# Redesigning a minibinder against cytochrome c

The target is cytochrome c from Sneathiella, possibly a single domain of it.

Target sequence: MKVMLTKTAVAMLAGAALFMGIATAHSESTGNAEADFRIAEMKKLGMNMGAIGKVAKGEMSYSDSLNDNAMQIAEIAANMGKLFPEGSGVEASRAKPEIWTEKDAFQKDIENLQAAATQLVAAVKTGDQAMIGAALKETGGTCGACHKQFRKPKD

Starting binder: SLADAQLRFISRMRKALQRAASKGRISEEKLRELLKELEKIEPAIERASEDGGGPRVFNSPAFIRAIDKIAAFLKRAKSSSSDSSDHHH

Computed backbone of the complex, before any changes:
Amino acid sequence: MKVMLTKTAVAMLAGAALFMGIATAHSESTGNAEADFRIAEMKKLGMNMGAIGKVAKGEMSYSDSLNDNAMQIAEIAANMGKLFPEGSGVEASRAKPEIWTEKDAFQKDIENLQAAATQLVAAVKTGDQAMIGAALKETGGTCGACHKQFRKPKD
Amino acid sequence: SLADAQLRFISRMRKALQRAASKGRISEEKLRELLKELEKIEPAIERASEDGGGPRVFNSPAFIRAIDKIAAFLKRAKSSSSDSSDHHH
Repeated sequence: MKVMLTKTAVAMLAGAALFMGIATAHSESTGNAEADFRIAEMKKLGMNMGAIGKVAKGEMSYSDSLNDNAMQIAEIAANMGKLFPEGSGVEASRAKPEIWTEKDAFQKDIENLQAAATQLVAAVKTGDQAMIGAALKETGGTCGACHKQFRKPKD
Repeated sequence: SLADAQLRFISRMRKALQRAASKGRISEEKLRELLKELEKIEPAIERASEDGGGPRVFNSPAFIRAIDKIAAFLKRAKSSSSDSSDHHH
């Protein structure tokens, strides 16, 4: 069975993504264990961003459990470089080869994500909705910048 | 740049501290103390931006500890009722 192309990724960002990501995020294997793990970690990161986003938009009330969401984002960010070992850039993965040939540029994007995630953890700790929203926007921006440079477009 | 975003975050923290003080939720002395903590952080970010090492300095344990302390205090000031004894009245 070939890797199913990404139809469930849209649901992860559509407001109910936290539960749908867990229940329906069972993607087909790329044939590479490291690439599969990386994709699962990216989905987990997106679900945590979505949960914080609901609070930032006023769709859910703040609770201290939101700190767990921010900490999981920071943990994934801290380990981001380990998600891209050499040889994990298989055809079924959307990772561009520049990740491994342009190492300094990729590392800089990782460091930007890590710093934004640190800011997000602090913002969530304040319980201040405006600070949370601004920090979430910055974190999302670092994700997008890296994806623009190092992720293949969809077919 | 990320350094600019981080300086904006610090500016927002400063404004939130000033609002808490104006509402009597923290003393002027505590406000000055916490603002001095932020003044230690800003030059480190600016220097790191100039040297290309901004993300590493921002992710340093010392920066994280300082920012986390201030963030936790802001949360308590918003909750107010558990620490209102330091407020006048």

Every structure and outcome we look at is a computed prediction, not a measurement.

## 1. Position 5

We begin on the binder's first helix, with methionine in place of Ala5, which rests against the target's Glu138. Predicted affinity rises, and this mutant becomes the reference, the design we build on and compare with.

Met5 reaches the target's Ala115, Ala116 and Gln119, probably covering surface that alanine is too short to reach. Nearby, binder Arg12 gains a salt bridge to target Glu138.

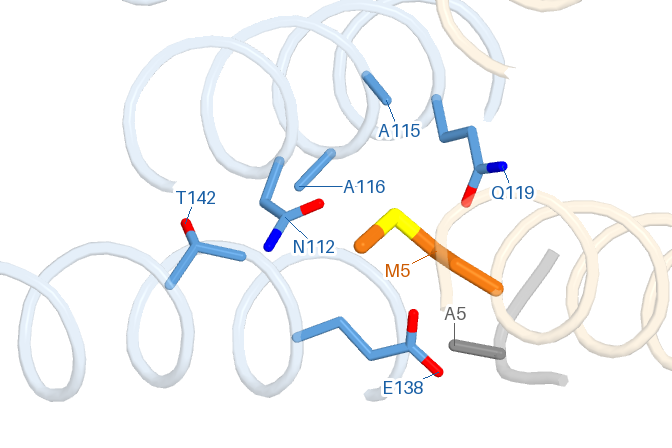
Methionine (orange) in place of Ala5 (gray), with target residues including Ala115, Ala116, Gln119 and Glu138 in blue. Throughout, dashed lines are the polar contacts of just the one model drawn; the text follows the consensus of the predictions, so the two can differ.

## 2. Positions 5, 19 and 71

Now take tyrosine in place of Met5, histidine in place of Arg19 and tyrosine in place of Ala71. Met5 covers the patch we just saw, Arg19 pairs with target Asp128, and Ala71 touches target Lys125 and Thr126.

Predicted affinity falls sharply, and the model cannot place the binder reliably. Bulky rings may crowd the interface, but we cannot single out one mutation.

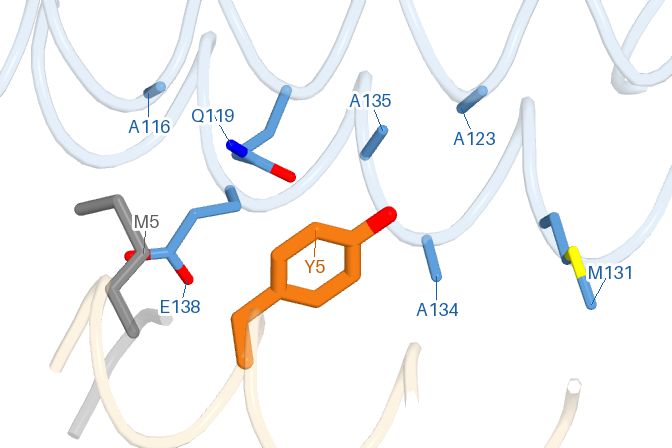
Tyrosine in place of Met5, with target Ala116, Gln119, Met131 and Glu138.

## 3. Position 8

Here we have methionine in place of Arg8, whose charge pairs with the target's Glu138. By the model, this mutant is less likely to bind. Methionine only grazes the glutamate, so the lost salt bridge is the likely cost.

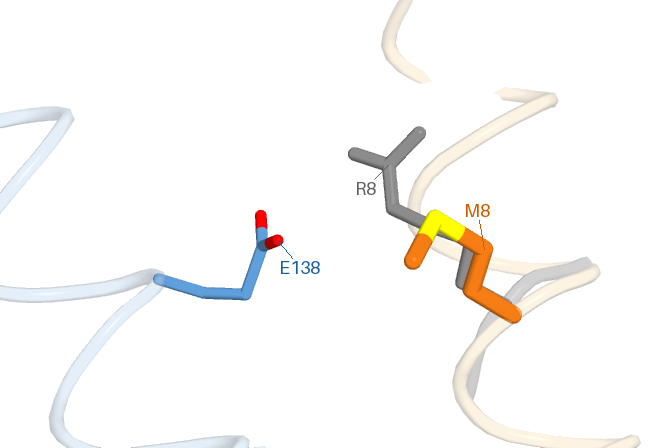
Methionine in place of Arg8, with target Glu138.

## 4. Position 74

On the binder's fourth helix, consider isoleucine in place of Leu74, which leans on target Thr126. Predicted affinity holds steady, and we keep the reference. Isoleucine meets the same threonine, so either hydrophobic shape seems to serve.

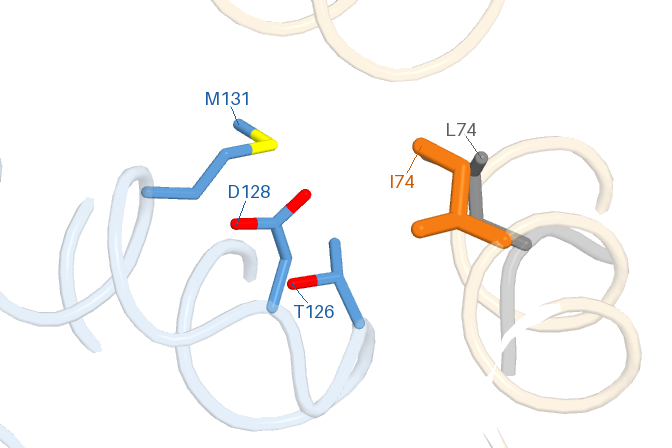
Isoleucine in place of Leu74, with target Thr126, Asp128 and Met131.

## 5. Positions 2, 9 and 58

This mutant carries arginine in place of Leu2, glutamate in place of Phe9 and histidine in place of Phe58. On the target, Leu2 touches Asn112, Phe58 touches Ala115, and Phe9 spans Gln119, Ala122, Ala123 and Met131.

The model finds it far less likely to bind and offers no dependable arrangement. A charge against the largely nonpolar patch under Phe9 is a plausible cause, though the other mutations may contribute.

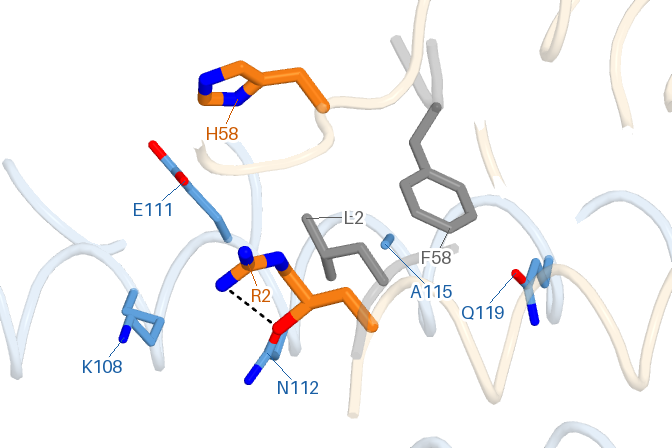
Arginine in place of Leu2 and histidine in place of Phe58, with target Glu111, Asn112 and Ala115.

## 6. Positions 2, 71 and 74

Next come isoleucine in place of Leu2, valine in place of Ala71 and isoleucine in place of Leu74. Leu2 meets target Asn112, Ala71 meets target Lys125 and Thr126, and Leu74 shares that threonine.

Predicted affinity rises, and all three mutations join Met5 in the new reference. Ile2 now contacts target Glu111 and Ala115, Val71 adds target Ala122, and Ile74 keeps its partner, although binder Asp68 loses its salt bridge to target Lys125. Since Ile74 alone makes little difference, snugger packing at 2, 71 or both probably explains the gain.

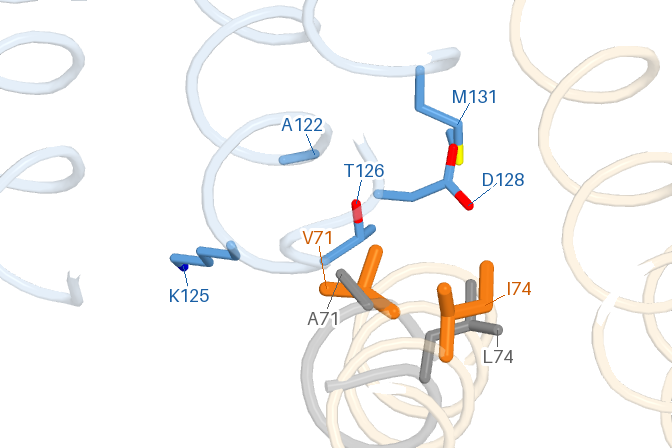
Valine in place of Ala71 and isoleucine in place of Leu74, with target Ala122, Lys125 and Thr126.

## 7. Positions 20, 56 and 78

Consider tyrosine in place of Ala20, aspartate in place of Arg56 and arginine in place of Lys78. Only Lys78 has a consistent target partner, Gly127.

Predicted affinity is about level, so the reference stays. Tyr20 hydrogen-bonds to target Asp128, while Arg78 touches target Tyr62 and bonds to the Gly127 backbone. These loop contacts may merely replace interactions with water.

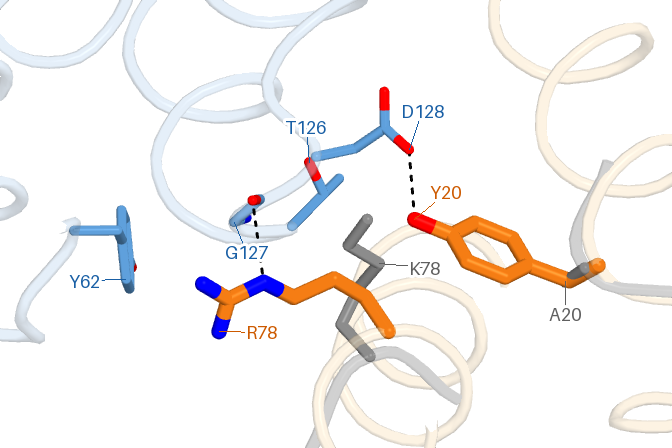
Arginine in place of Lys78 and tyrosine in place of Ala20, with target Tyr62, Gly127 and Asp128.

## 8. Position 78

What about arginine in place of Lys78 alone, beside target Gly127? The mutant is about as likely to bind, by the model, and is not kept. The backbone hydrogen bond reappears, apparently worth little.

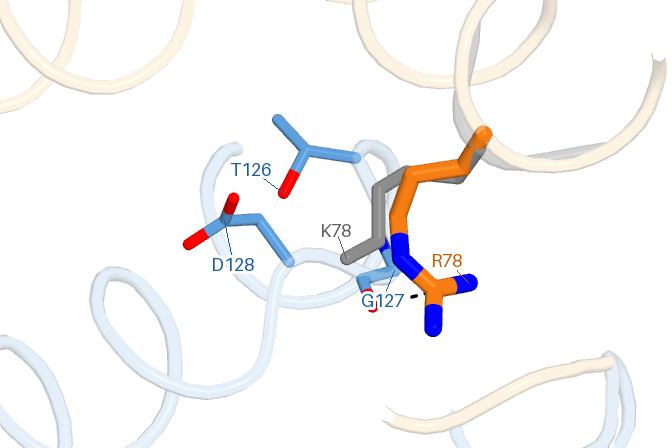
Arginine in place of Lys78, with target Thr126, Gly127 and Asp128.

## 9. Position 56

Now we have only aspartate in place of Arg56, which has no lasting target contact in the reference. Predicted affinity scarcely moves, and the reference stands. Aspartate finds no partner either, which probably explains why reversing the charge is tolerated.

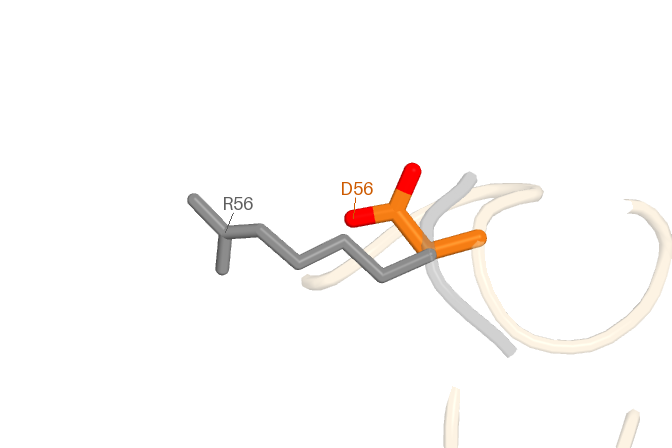
Aspartate in place of Arg56, with no target residue near enough to draw.

## 10. Position 71

Take tyrosine in place of Val71, which nestles against target Ala122, Lys125 and Thr126. Predicted affinity falls steeply.

Tyrosine keeps only Lys125, and binder Ile74, Lys75 and Lys78 lose their contacts with target Thr126 or Gly127. The ring seems too large, pushing this stretch of helix away, which may also contribute to the result for mutant 2.

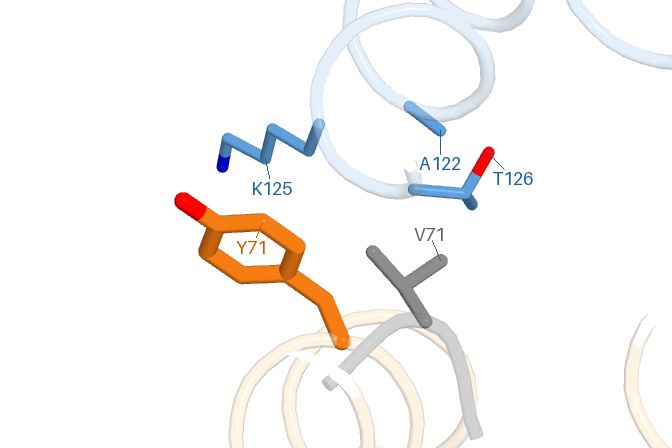
Tyrosine in place of Val71, with target Ala122, Lys125 and Thr126.

## 11. Position 78

This mutant has alanine in place of Lys78, the neighbor of target Gly127. We see no real change in predicted affinity and retain lysine. Alanine just brushes target Thr126 and Gly127, suggesting that a long side chain adds little here.

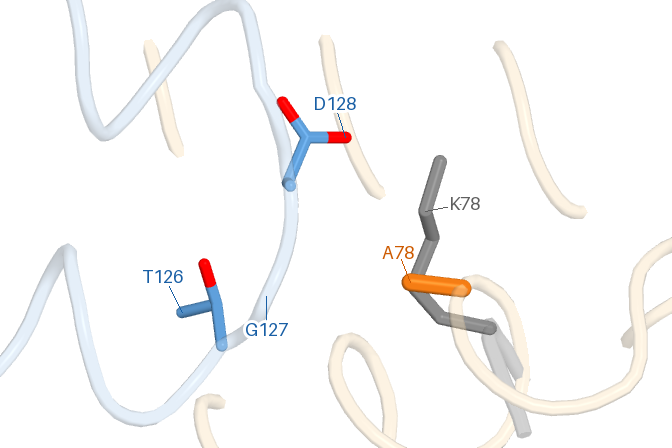
Alanine in place of Lys78, with target Thr126, Gly127 and Asp128.

## 12. Positions 54, 59 and 78

Here are threonine in place of Gly54 and serine in place of Asn59, neither steadily touching the target, plus arginine in place of Lys78, next to target Gly127.

By the model, binding is about equally likely, and the reference is unchanged. Thr54 and Ser59 stay unengaged, probably too peripheral to matter, and Arg78 makes its familiar hydrogen bond.

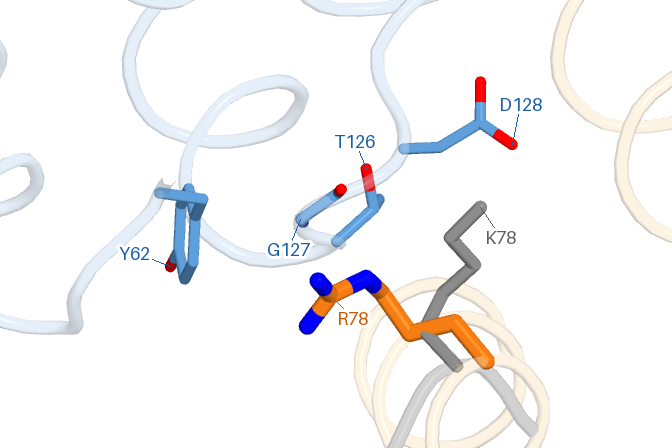
Arginine in place of Lys78, with target Tyr62, Thr126, Gly127 and Asp128.

## 13. Positions 6, 30 and 78

Now combine asparagine in place of Gln6, glutamate in place of Lys30 and arginine in place of Lys78. Gln6 skims target Gln119, Lys30 has no regular partner, and Lys78 meets target Gly127.

Predicted affinity falls, even though Asn6 hydrogen-bonds to target Gln119 and Arg78 to Gly127. Arg78 alone is neutral, so suspicion rests on the other two, but the contacts give no clear explanation.

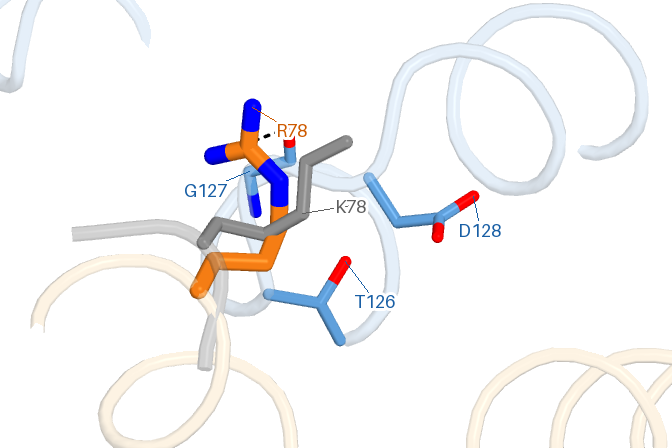
Arginine in place of Lys78, with target Thr126, Gly127 and Asp128.

## 14. Position 9

Consider valine in place of Phe9, whose ring lies across target Gln119, Ala122, Ala123 and Met131. This mutant is far less likely to bind, by the model. No trustworthy complex emerges, presumably because valine is too small to cover the patch.

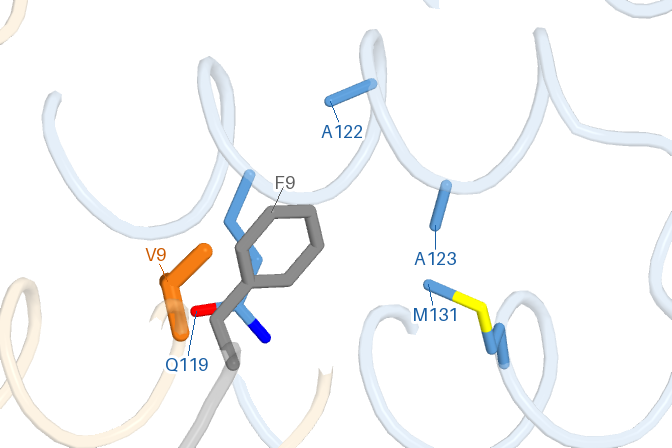
Valine in place of Phe9, with target Gln119, Ala122, Ala123 and Met131.

## 15. Position 9

Against that same patch, what does tyrosine in place of Phe9 do? Predicted affinity falls. The ring keeps target Gln119 and Met131 but loses Ala122 and Ala123, whose nonpolar surface probably accommodates the added hydroxyl poorly.

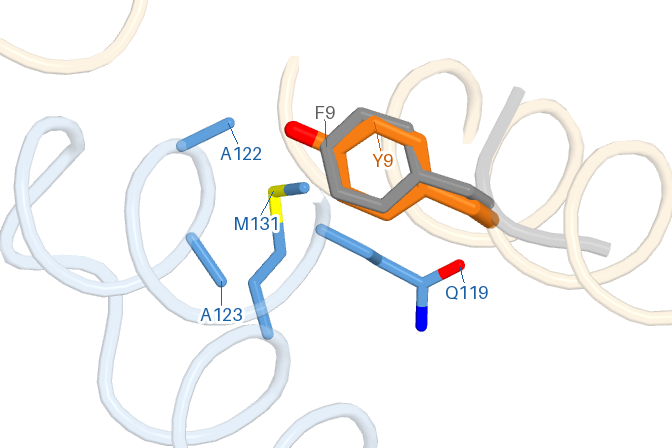
Tyrosine in place of Phe9, with target Gln119, Ala122, Ala123 and Met131.

## 16. Positions 13, 19 and 71

We turn to leucine in place of Met13, glutamate in place of Arg19 and leucine in place of Val71. On the target, Met13 touches Met131, Arg19 pairs with Asp128, and Val71 meets Ala122, Lys125 and Thr126.

The model makes this mutant less likely to bind. Both leucines keep those partners, but Glu19 puts a negative charge beside target Asp128. Repulsion replacing a salt bridge is the likeliest reason, although that mutation is not tested alone.

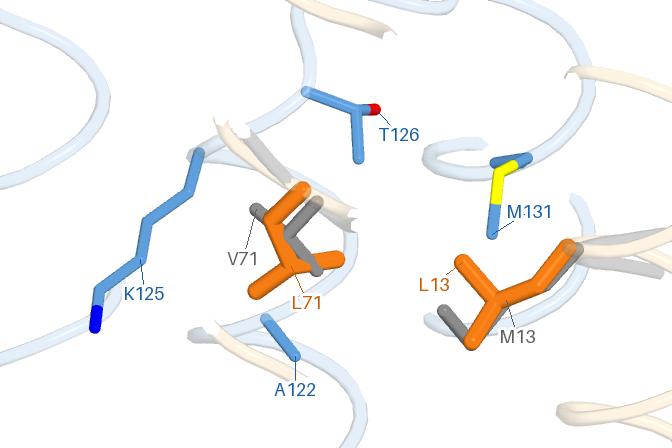
Leucine in place of both Val71 and Met13, with target Ala122, Lys125, Thr126 and Met131.

## 17. Positions 5, 9 and 71

This mutant has glutamate in place of Met5, tyrosine in place of Phe9 and isoleucine in place of Val71. Met5 covers target Ala115, Ala116 and Gln119, while Phe9 and Val71 occupy adjoining patches that share target Ala122.

Predicted affinity falls a long way, and the binder's placement becomes uncertain. Tyr9 is already unfavorable alone, and a charge against the alanines may compound it. We cannot separate out the effect of Ile71.

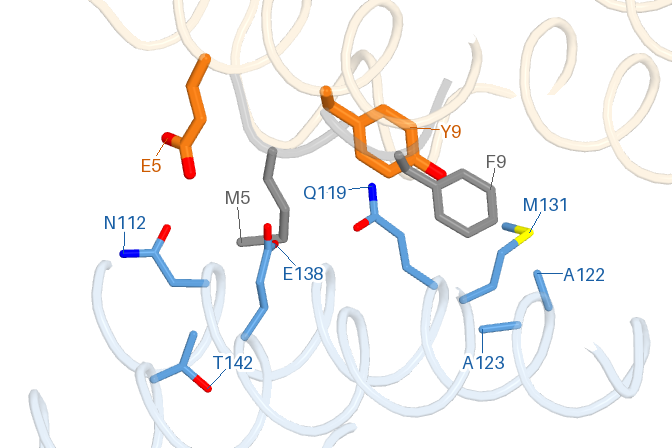
Tyrosine in place of Phe9 and glutamate in place of Met5, overlaid on the reference pose, with target Gln119, Ala122, Met131 and Glu138.

## What this target wants

The best design is mutant 6, carrying Ile2, Met5, Val71 and Ile74. Its interface is confidently modelled, and its predicted affinity is far above that of the starting binder.

Final sequence: SIADMQLRFISRMRKALQRAASKGRISEEKLRELLKELEKIEPAIERASEDGGGPRVFNSPAFIRAIDKIVAFIKRAKSSSSDSSDHHH

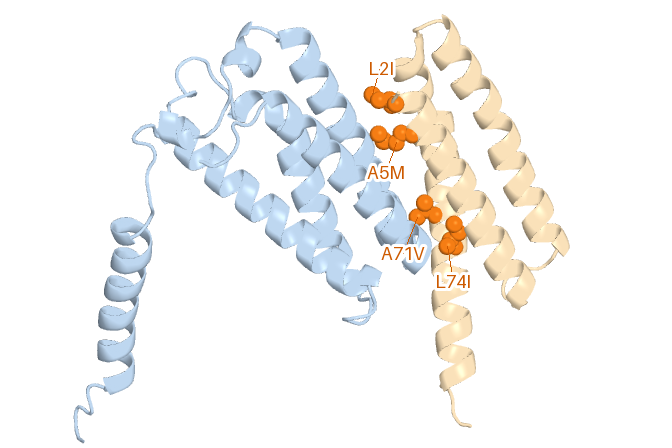
The final complex, with the target pale blue, the binder pale orange and the side chains that differ from the start as orange spheres.

The predictions favor closely fitted hydrophobic side chains on the binder's first and fourth helices. That means phenylalanine at 9 against target Ala122, Ala123 and Met131, methionine at 5 over target Ala115 and Ala116, and something compact, such as valine, at 71. Isoleucine fits at 2, and either leucine or isoleucine at 74.

Around this core, they favor positive charges facing the target's acids: binder Arg8 and Arg12 at Glu138, and Arg19 at Asp128, with Arg8 the most directly supported. Binder Lys75 also pairs with target Asp64, though its contribution is untested.

They argue against shrinking Phe9 or adding a hydroxyl to it, against a large ring at 71, and, more tentatively, against acids at 5, 9 or 19. Extra hydrogen bonds to the target's Gly127 and Asp128 bring no predicted gain.